The target was 4-hydroxy-4-methyl-2-oxoglutarate aldolase from Zooshikella ganghwensis.

Target sequence: MLFSTPDLCDQYDTLLQVIPPALKHFGGQTAFFGEIVTAKCFEDNSTVKSTLAEPGTGRVLVVDGGGSMRCALLGDQIATCAVENRWAGIIIYGCVRDVTILSTLPIGIMALAAHPRKSIRRGEGQKQLNINFAGASIQPGNYVYADENGAVVSAEKLPLTEKTSLAEKAPLDSR

Starting minibinder sequence: MSDKSKIFIRIIKVLLEKIKEDIELLETGKLSPEEEAYLAKEIKQYAKQVVANLKLLEKSIKQQ

Predicted starting complex, target first:
Amino acid sequence: MLFSTPDLCDQYDTLLQVIPPALKHFGGQTAFFGEIVTAKCFEDNSTVKSTLAEPGTGRVLVVDGGGSMRCALLGDQIATCAVENRWAGIIIYGCVRDVTILSTLPIGIMALAAHPRKSIRRGEGQKQLNINFAGASIQPGNYVYADENGAVVSAEKLPLTEKTSLAEKAPLDSR
Amino acid sequence: MSDKSKIFIRIIKVLLEKIKEDIELLETGKLSPEEEAYLAKEIKQYAKQVVANLKLLEKSIKQQ
């Protein structure tokens, strides 16, 4: 493992916010990090779909879904699209579905719970705004680092050790 | 072919691309032993995911 969130907390404590430990992993990768893109929506996944259709290399989508336990904001089709667009991860304050398929994807996915019902698509929601994610204050361009212990947010990319630089998956041509 | 089967095929295609990319990085000869071990482990993970998606594809085809 190229980083651990406990080690990051020990080393960078004053630079980090911890996302409250209510999230579960649903994706095929339990360790991931990237530059945060934000979305806010309620029981409508239009903005989630449109954002993940953009190129996502080195980026993590963080969704304030209001904590709704009544429908899923992400399923297999949108998650597959995110993988095709090279997103490092997706973190949702809300629910997901198709969890057997999600677990096979080469992407980090964290959410509150599984829910079998799909959300609607009425074009509602906002992206790239400052959000409060379960008490963590998050701005677009912040960085998130996630593993089995949870997720932490920093204002800027952490000055990581050599061990963590490879997890970014940047082209090695500049080395 | 069903929509579910198409999803599994799309996932497998991306997994194979990621495996190829990691192999190409290994072939550069520019990585430390620790970086090589990390990529080998990552390739193994992608290969397991390919197998999982092939099992789901096979099941989906049988249900058509």

All structures and binding outcomes described here were computational predictions, and none was measured.

The first variant, E21D/Y46N, altered binder E21, which formed a salt bridge with target R86, and binder Y46, which rested on target P106. Predicted affinity was far lower than for the starting design, which remained the baseline. The variant could not be placed reliably on the target. Both side chains became shorter and may have fallen short of their partners.

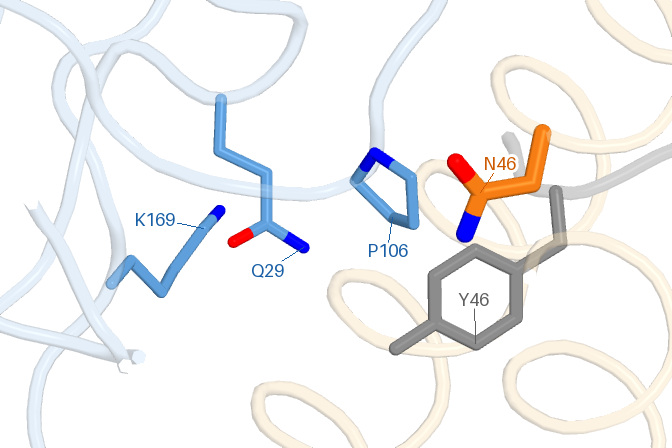
Binder mutation Y46N, with the old side chain in gray, the new one in orange, and target Q29, P106 and K169 in blue. The close-ups each come from a single predicted structure, whose polar contacts are dashed; some don't hold up in repeat predictions, and the text doesn't count them.

In R10K/E35L/Y46D, binder R10 had touched target T80 and paired with E84, while binder E35 and Y46 had lain against target L166 and P106, respectively. The calculation strongly disfavored the combination and gave no dependable binding geometry. Replacing an aromatic ring with a carboxylate beside proline was one plausible cost, although the three effects could not be separated.

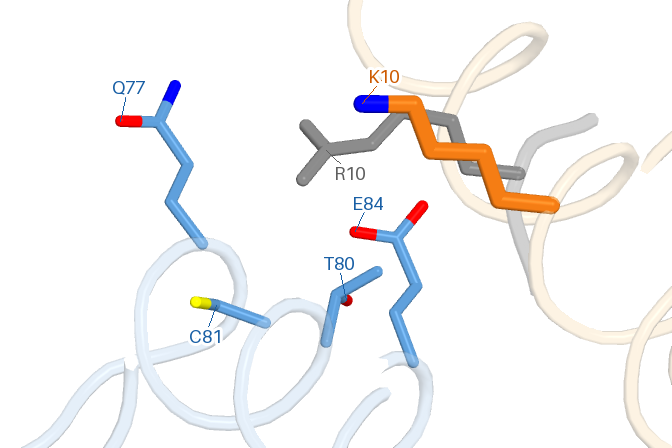
Binder mutation R10K with target Q77, T80, C81 and E84.

V14T/E21D/E34R changed binder V14, which contacted target V83 and E84, together with E21, the partner of target R86, and E34, which had no persistent contact. Computed binding went down sharply. No well-defined complex emerged, but a hydroxyl beside nonpolar target V83 and a shorter acid opposite R86 could both have contributed.

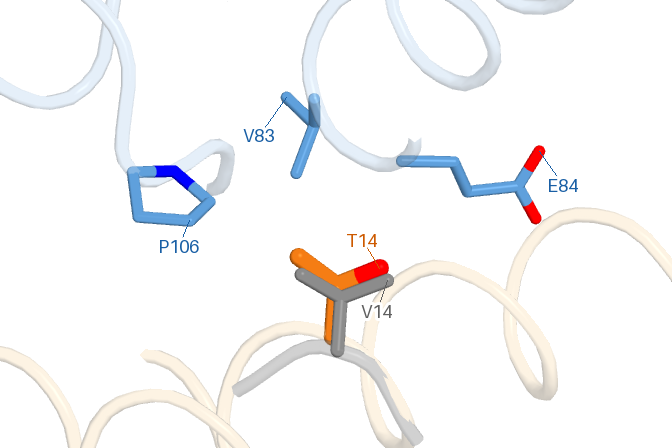
Binder mutation V14T, overlaid on the baseline pose, with target V83, E84 and P106.

Y38F/A52V modified the binder's second helix, where Y38 lay against target L2 and L166, and A52 against target T104. The pair was expected to reduce affinity greatly. With the binder's placement uncertain, it was unclear whether the missing tyrosine hydroxyl or crowding by the branched valine mattered more.

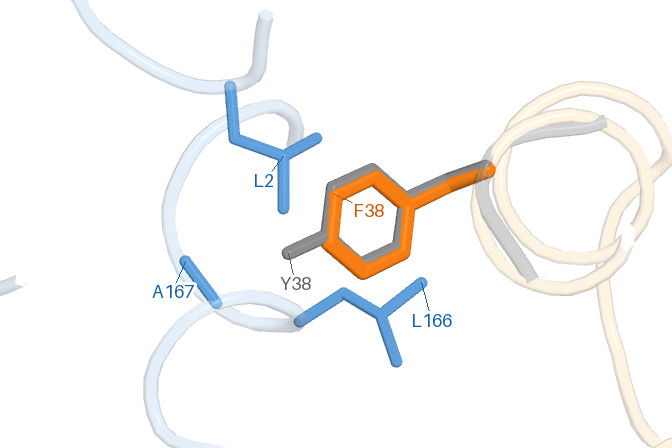
Binder mutation Y38F, superimposed on the baseline pose, with target L2, L166 and A167.

E21D/Q49K shortened the acidic partner of target R86 and replaced binder Q49, which touched target T104 and P106 and hydrogen-bonded to the L105 backbone. Predicted affinity was lower, so the starting design was kept. Binder D21 made no salt bridge, while K49 still touched target T104 and bonded to the target G28 backbone. Binder Q45 and N53 lost their hydrogen bonds to the target backbone. These losses apparently outweighed new contacts from binder L25 and Y46 to target K169 and Q29, respectively.

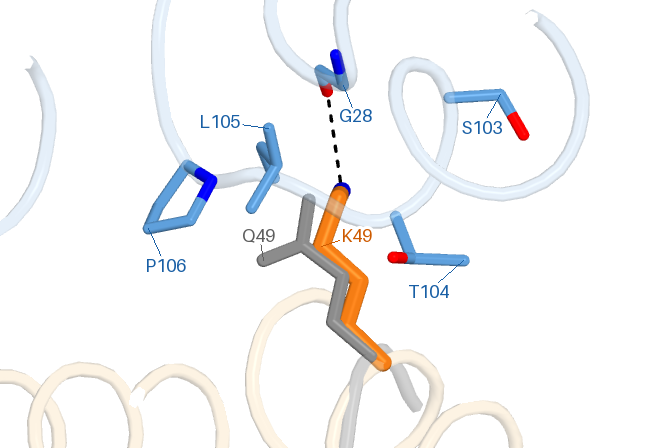
Binder mutation Q49K with target G28, T104, L105 and P106.

K18F/Q49M replaced the same glutamine along with binder K18, which touched target P106 but held its positive charge near target R86. Computed binding went up, and this variant became the baseline. Binder F18 fitted against target V83, R86 and P106, and M49 against target G28, T104, L105 and P106. Relief of charge repulsion and broader nonpolar packing probably more than offset the hydrogen bonds that binder Q45 and N53 no longer made to the target backbone. Neither mutation was tested alone.

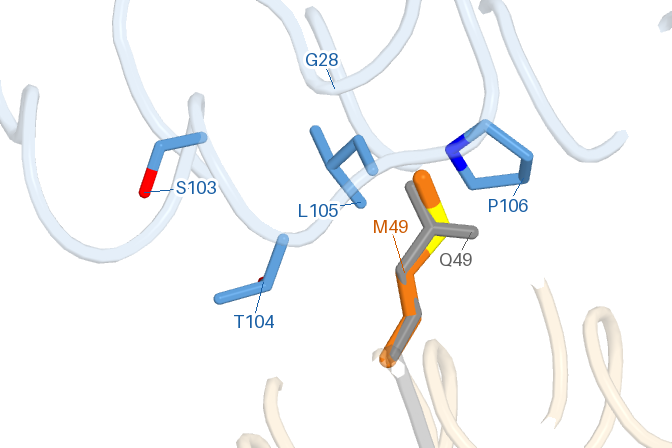
Binder mutation Q49M with target G28, T104, L105 and P106.

F8V/L39H affected binder F8, which leaned on target I101, and L39, which only grazed target L166. Predicted affinity was essentially unchanged, and the baseline stood. Binder V8 hardly reached target I101, H39 stayed marginal, and binder I7 gained contact with target T80. The large ring at position 8 therefore seemed dispensable in this setting.

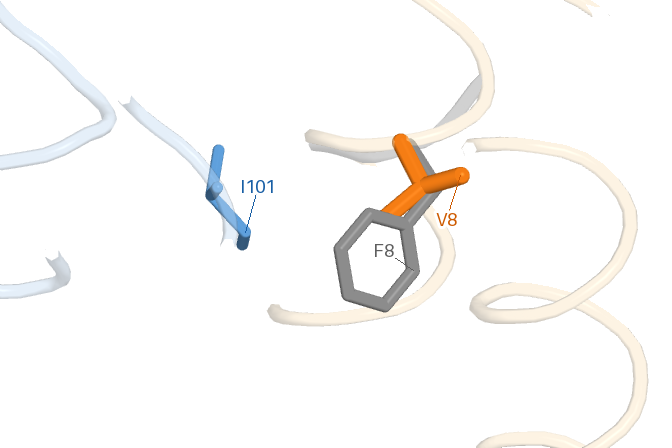
Binder mutation F8V beside target I101.

R10E/L15R/F18L altered the binder's first helix, where R10 paired with target E84, L15 touched target P106, and F18 covered target V83, R86 and P106. The set was heavily disfavored by the calculation, and no reliable arrangement was found. Likely liabilities included an acid facing target E84, a charge introduced beside P106, and a smaller side chain at binder position 18.

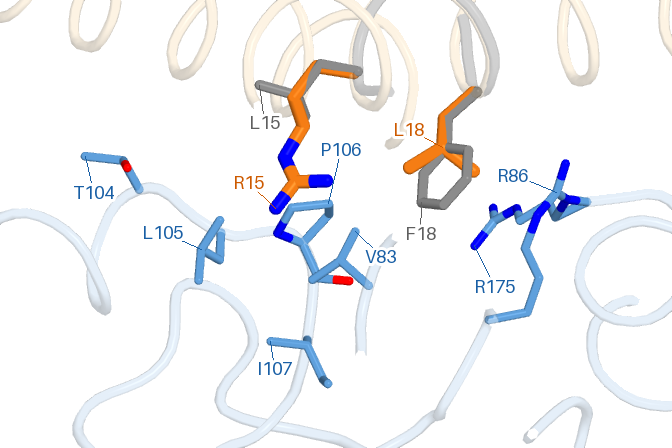
Binder mutations F18L and L15R, overlaid on the baseline pose, with target residues including V83, R86, L105 and P106.

In K4I/E35Q/E42W, binder K4 had formed salt bridges with target D76 and D98 and touched I101, binder E35 had met target L166, and E42 had lacked a stable partner. Computed binding dropped steeply. Binder I4 only brushed target D76 and I101, Q35 preserved the existing contact, and W42 reached target Q29 and R175. Loss of the lysine's charge pairs was the most evident explanation, though the bulky tryptophan may also have been unfavorable.

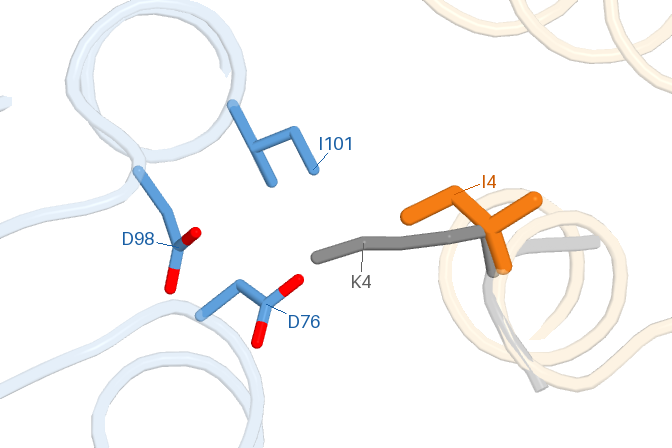
Binder mutation K4I with target D76, D98 and I101.

I7L/F18W/L25Y changed binder I7, which lay on target D76 and Q77, the F18 ring over target V83, R86 and P106, and binder L25, then without a lasting contact. These mutations were expected to enhance affinity and were carried forward. Binder L7 additionally reached target T80 and I101, while W18 kept the same partners. Binder Y25 contacted target L172 and hydrogen-bonded to R175 and the A170 backbone. Binder A52 and N53 regained contacts with target T104, although K4 lost its bridge to target D98. Wider coverage at both ends of the first helix may have accounted for the gain.

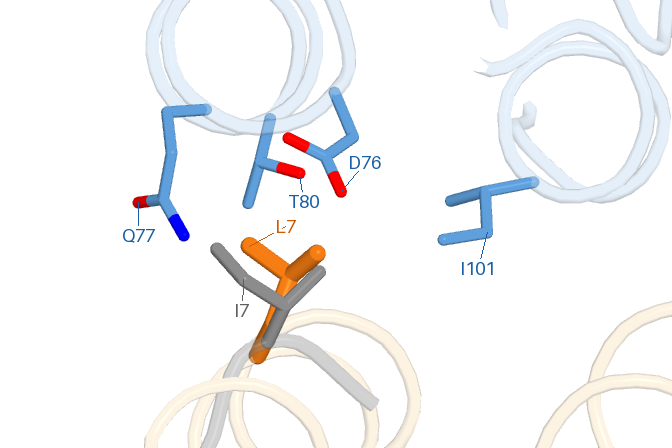
Binder mutation I7L with target D76, Q77, T80 and I101.

W18F/L56F restored phenylalanine opposite target V83, R86 and P106 and enlarged binder L56, which scarcely reached target T100, I101 and T104. The calculation favored this variant, making it the baseline. Binder F56 now packed against all three of those neighbors, and F18 retained the tryptophan's partners. Binder K4 lost contact with target I101, and N53 its bond to the target T104 backbone. Fuller packing at position 56 was a likely benefit, but a better fit at 18 could not be excluded.

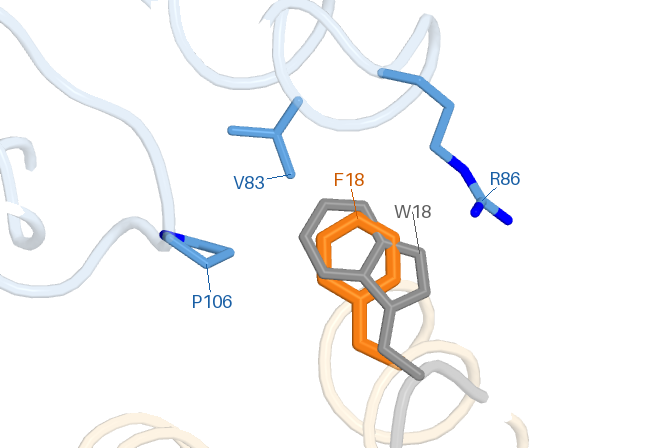
Binder mutation W18F with target V83, R86 and P106.

D3V/F8T/F18E replaced binder D3, in glancing contact with target Q77, and two binder rings, F8 on target I101 and F18 on target V83, R86 and P106. Predicted affinity was much lower, and the mode of binding was unresolved. Although glutamate could in principle pair with target R86, removing both rings probably sacrificed too much nonpolar surface.

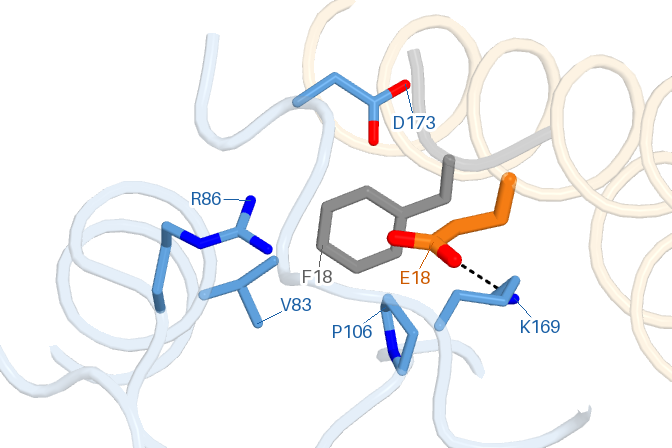
Binder mutation F18E with target residues including V83, R86 and P106.

E17Q/E42D involved two salt bridges, from binder E17 to target R86 and from binder E42 to target K169. Computed binding held about level, and the baseline was retained. Binder Q17 lost its contact, D42 kept its bridge, and Q45 bonded to the target G28 backbone. The bridge from position 17 appeared nonessential, perhaps because binder E21 also paired with target R86.

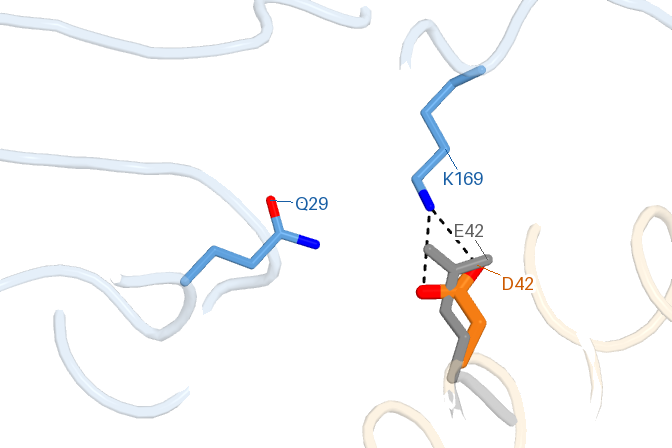
Binder mutation E42D with target Q29 and K169.

In I11F/Y46Q, binder I11 had sat against target T80 and L105, and Y46 had covered target P106 while hydrogen-bonding to K169. The pair was expected to reduce affinity substantially, and no trustworthy complex was obtained. Phenylalanine may have been too large for position 11. Alternatively, the loss of the tyrosine ring may have dominated, since Y46N and Y46D had also accompanied large declines.

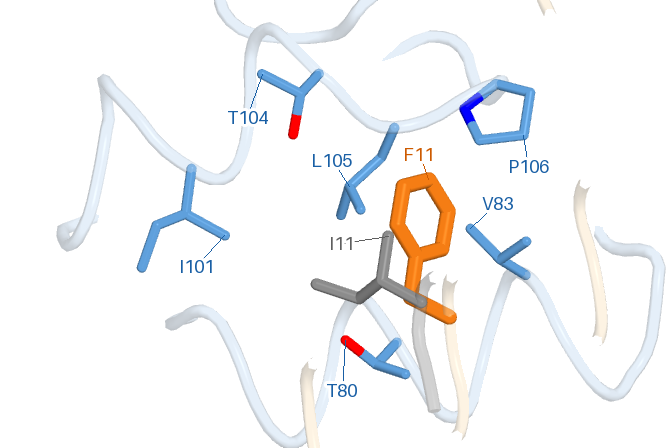
Binder mutation I11F with target residues including T80, V83, I101 and L105.

E17I/Y38K/Q45A changed binder E17, paired with target R86, Y38, resting on target L2 and L166, and Q45, which had no consistent partner. The calculation showed no clear preference, leaving the baseline in place. Binder I17 and A45 made no stable contacts, and K38 only skimmed target L2. Binder Y25, E34 and Y46 also lost interactions with target L172, K163 and K169, respectively. This suggested that these contacts near the target's C terminus contributed little, and that A52V may have been the costlier part of Y38F/A52V.

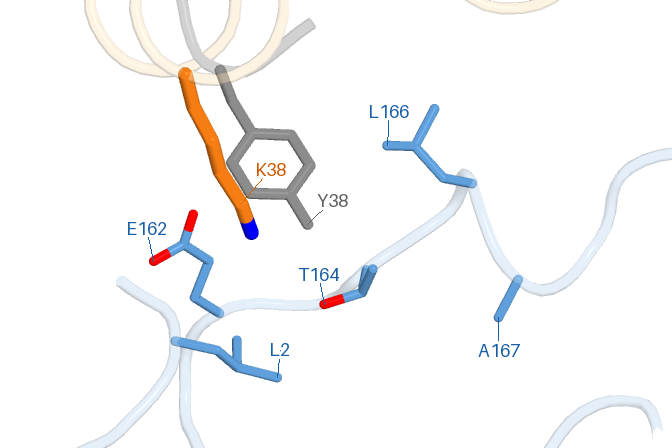
Binder mutation Y38K with target residues including L2, L166 and A167.

A47S/V50T/I61L altered three residues of the binder's second helix, none in sustained contact with the target. Predicted affinity stayed about the same, and the mutations were not adopted. The replacements likewise found no target partners, which probably explained their tolerance.

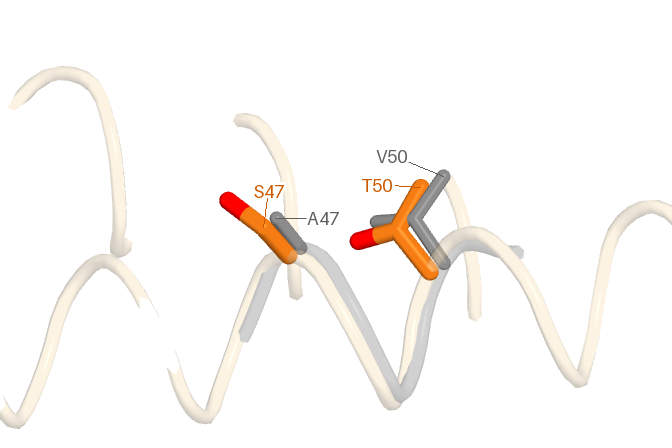
Binder mutations A47S and V50T, with no target residue near enough to be shown.

The best design overall was the baseline established by W18F/L56F. It carried I7L/K18F/L25Y/Q49M/L56F relative to the starting design, had far higher predicted affinity, and formed a confidently modelled interface.

Final minibinder sequence: MSDKSKLFIRIIKVLLEFIKEDIEYLETGKLSPEEEAYLAKEIKQYAKMVVANLKFLEKSIKQQ

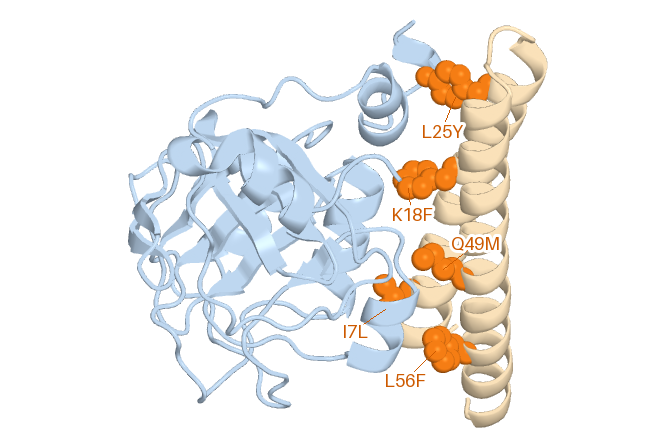
The whole final complex, with the target in pale blue, the binder in pale orange, and side chains that differ from the start as orange spheres.

Taken together, the predictions favored a largely nonpolar binder face over target T80, V83, I101 and T104 to P106. On the binder's first helix, this meant aliphatic residues at 7, 11, 14 and 15 and an aromatic ring at 18. On the second, it meant tyrosine at 46, methionine at 49, a small residue at 52 and phenylalanine at 56. Complementary charges bordered this face, with binder K4 and R10 opposite target D76 and E84, and a full-length glutamate at 21 opposite target R86. Binder Y25 extended the interface to target L172, whereas binder positions 17 and 38 could give up their contacts at little computed cost.

Because every variant combined mutations, individual preferences remained inferences. With that limit, the calculation disfavored variants that removed or reversed the positive charges at binder 4 and 10, shortened E21, replaced Y46 with a smaller polar residue, enlarged 11 or 52, or put polar or charged side chains at 14, 15, 18 or 49.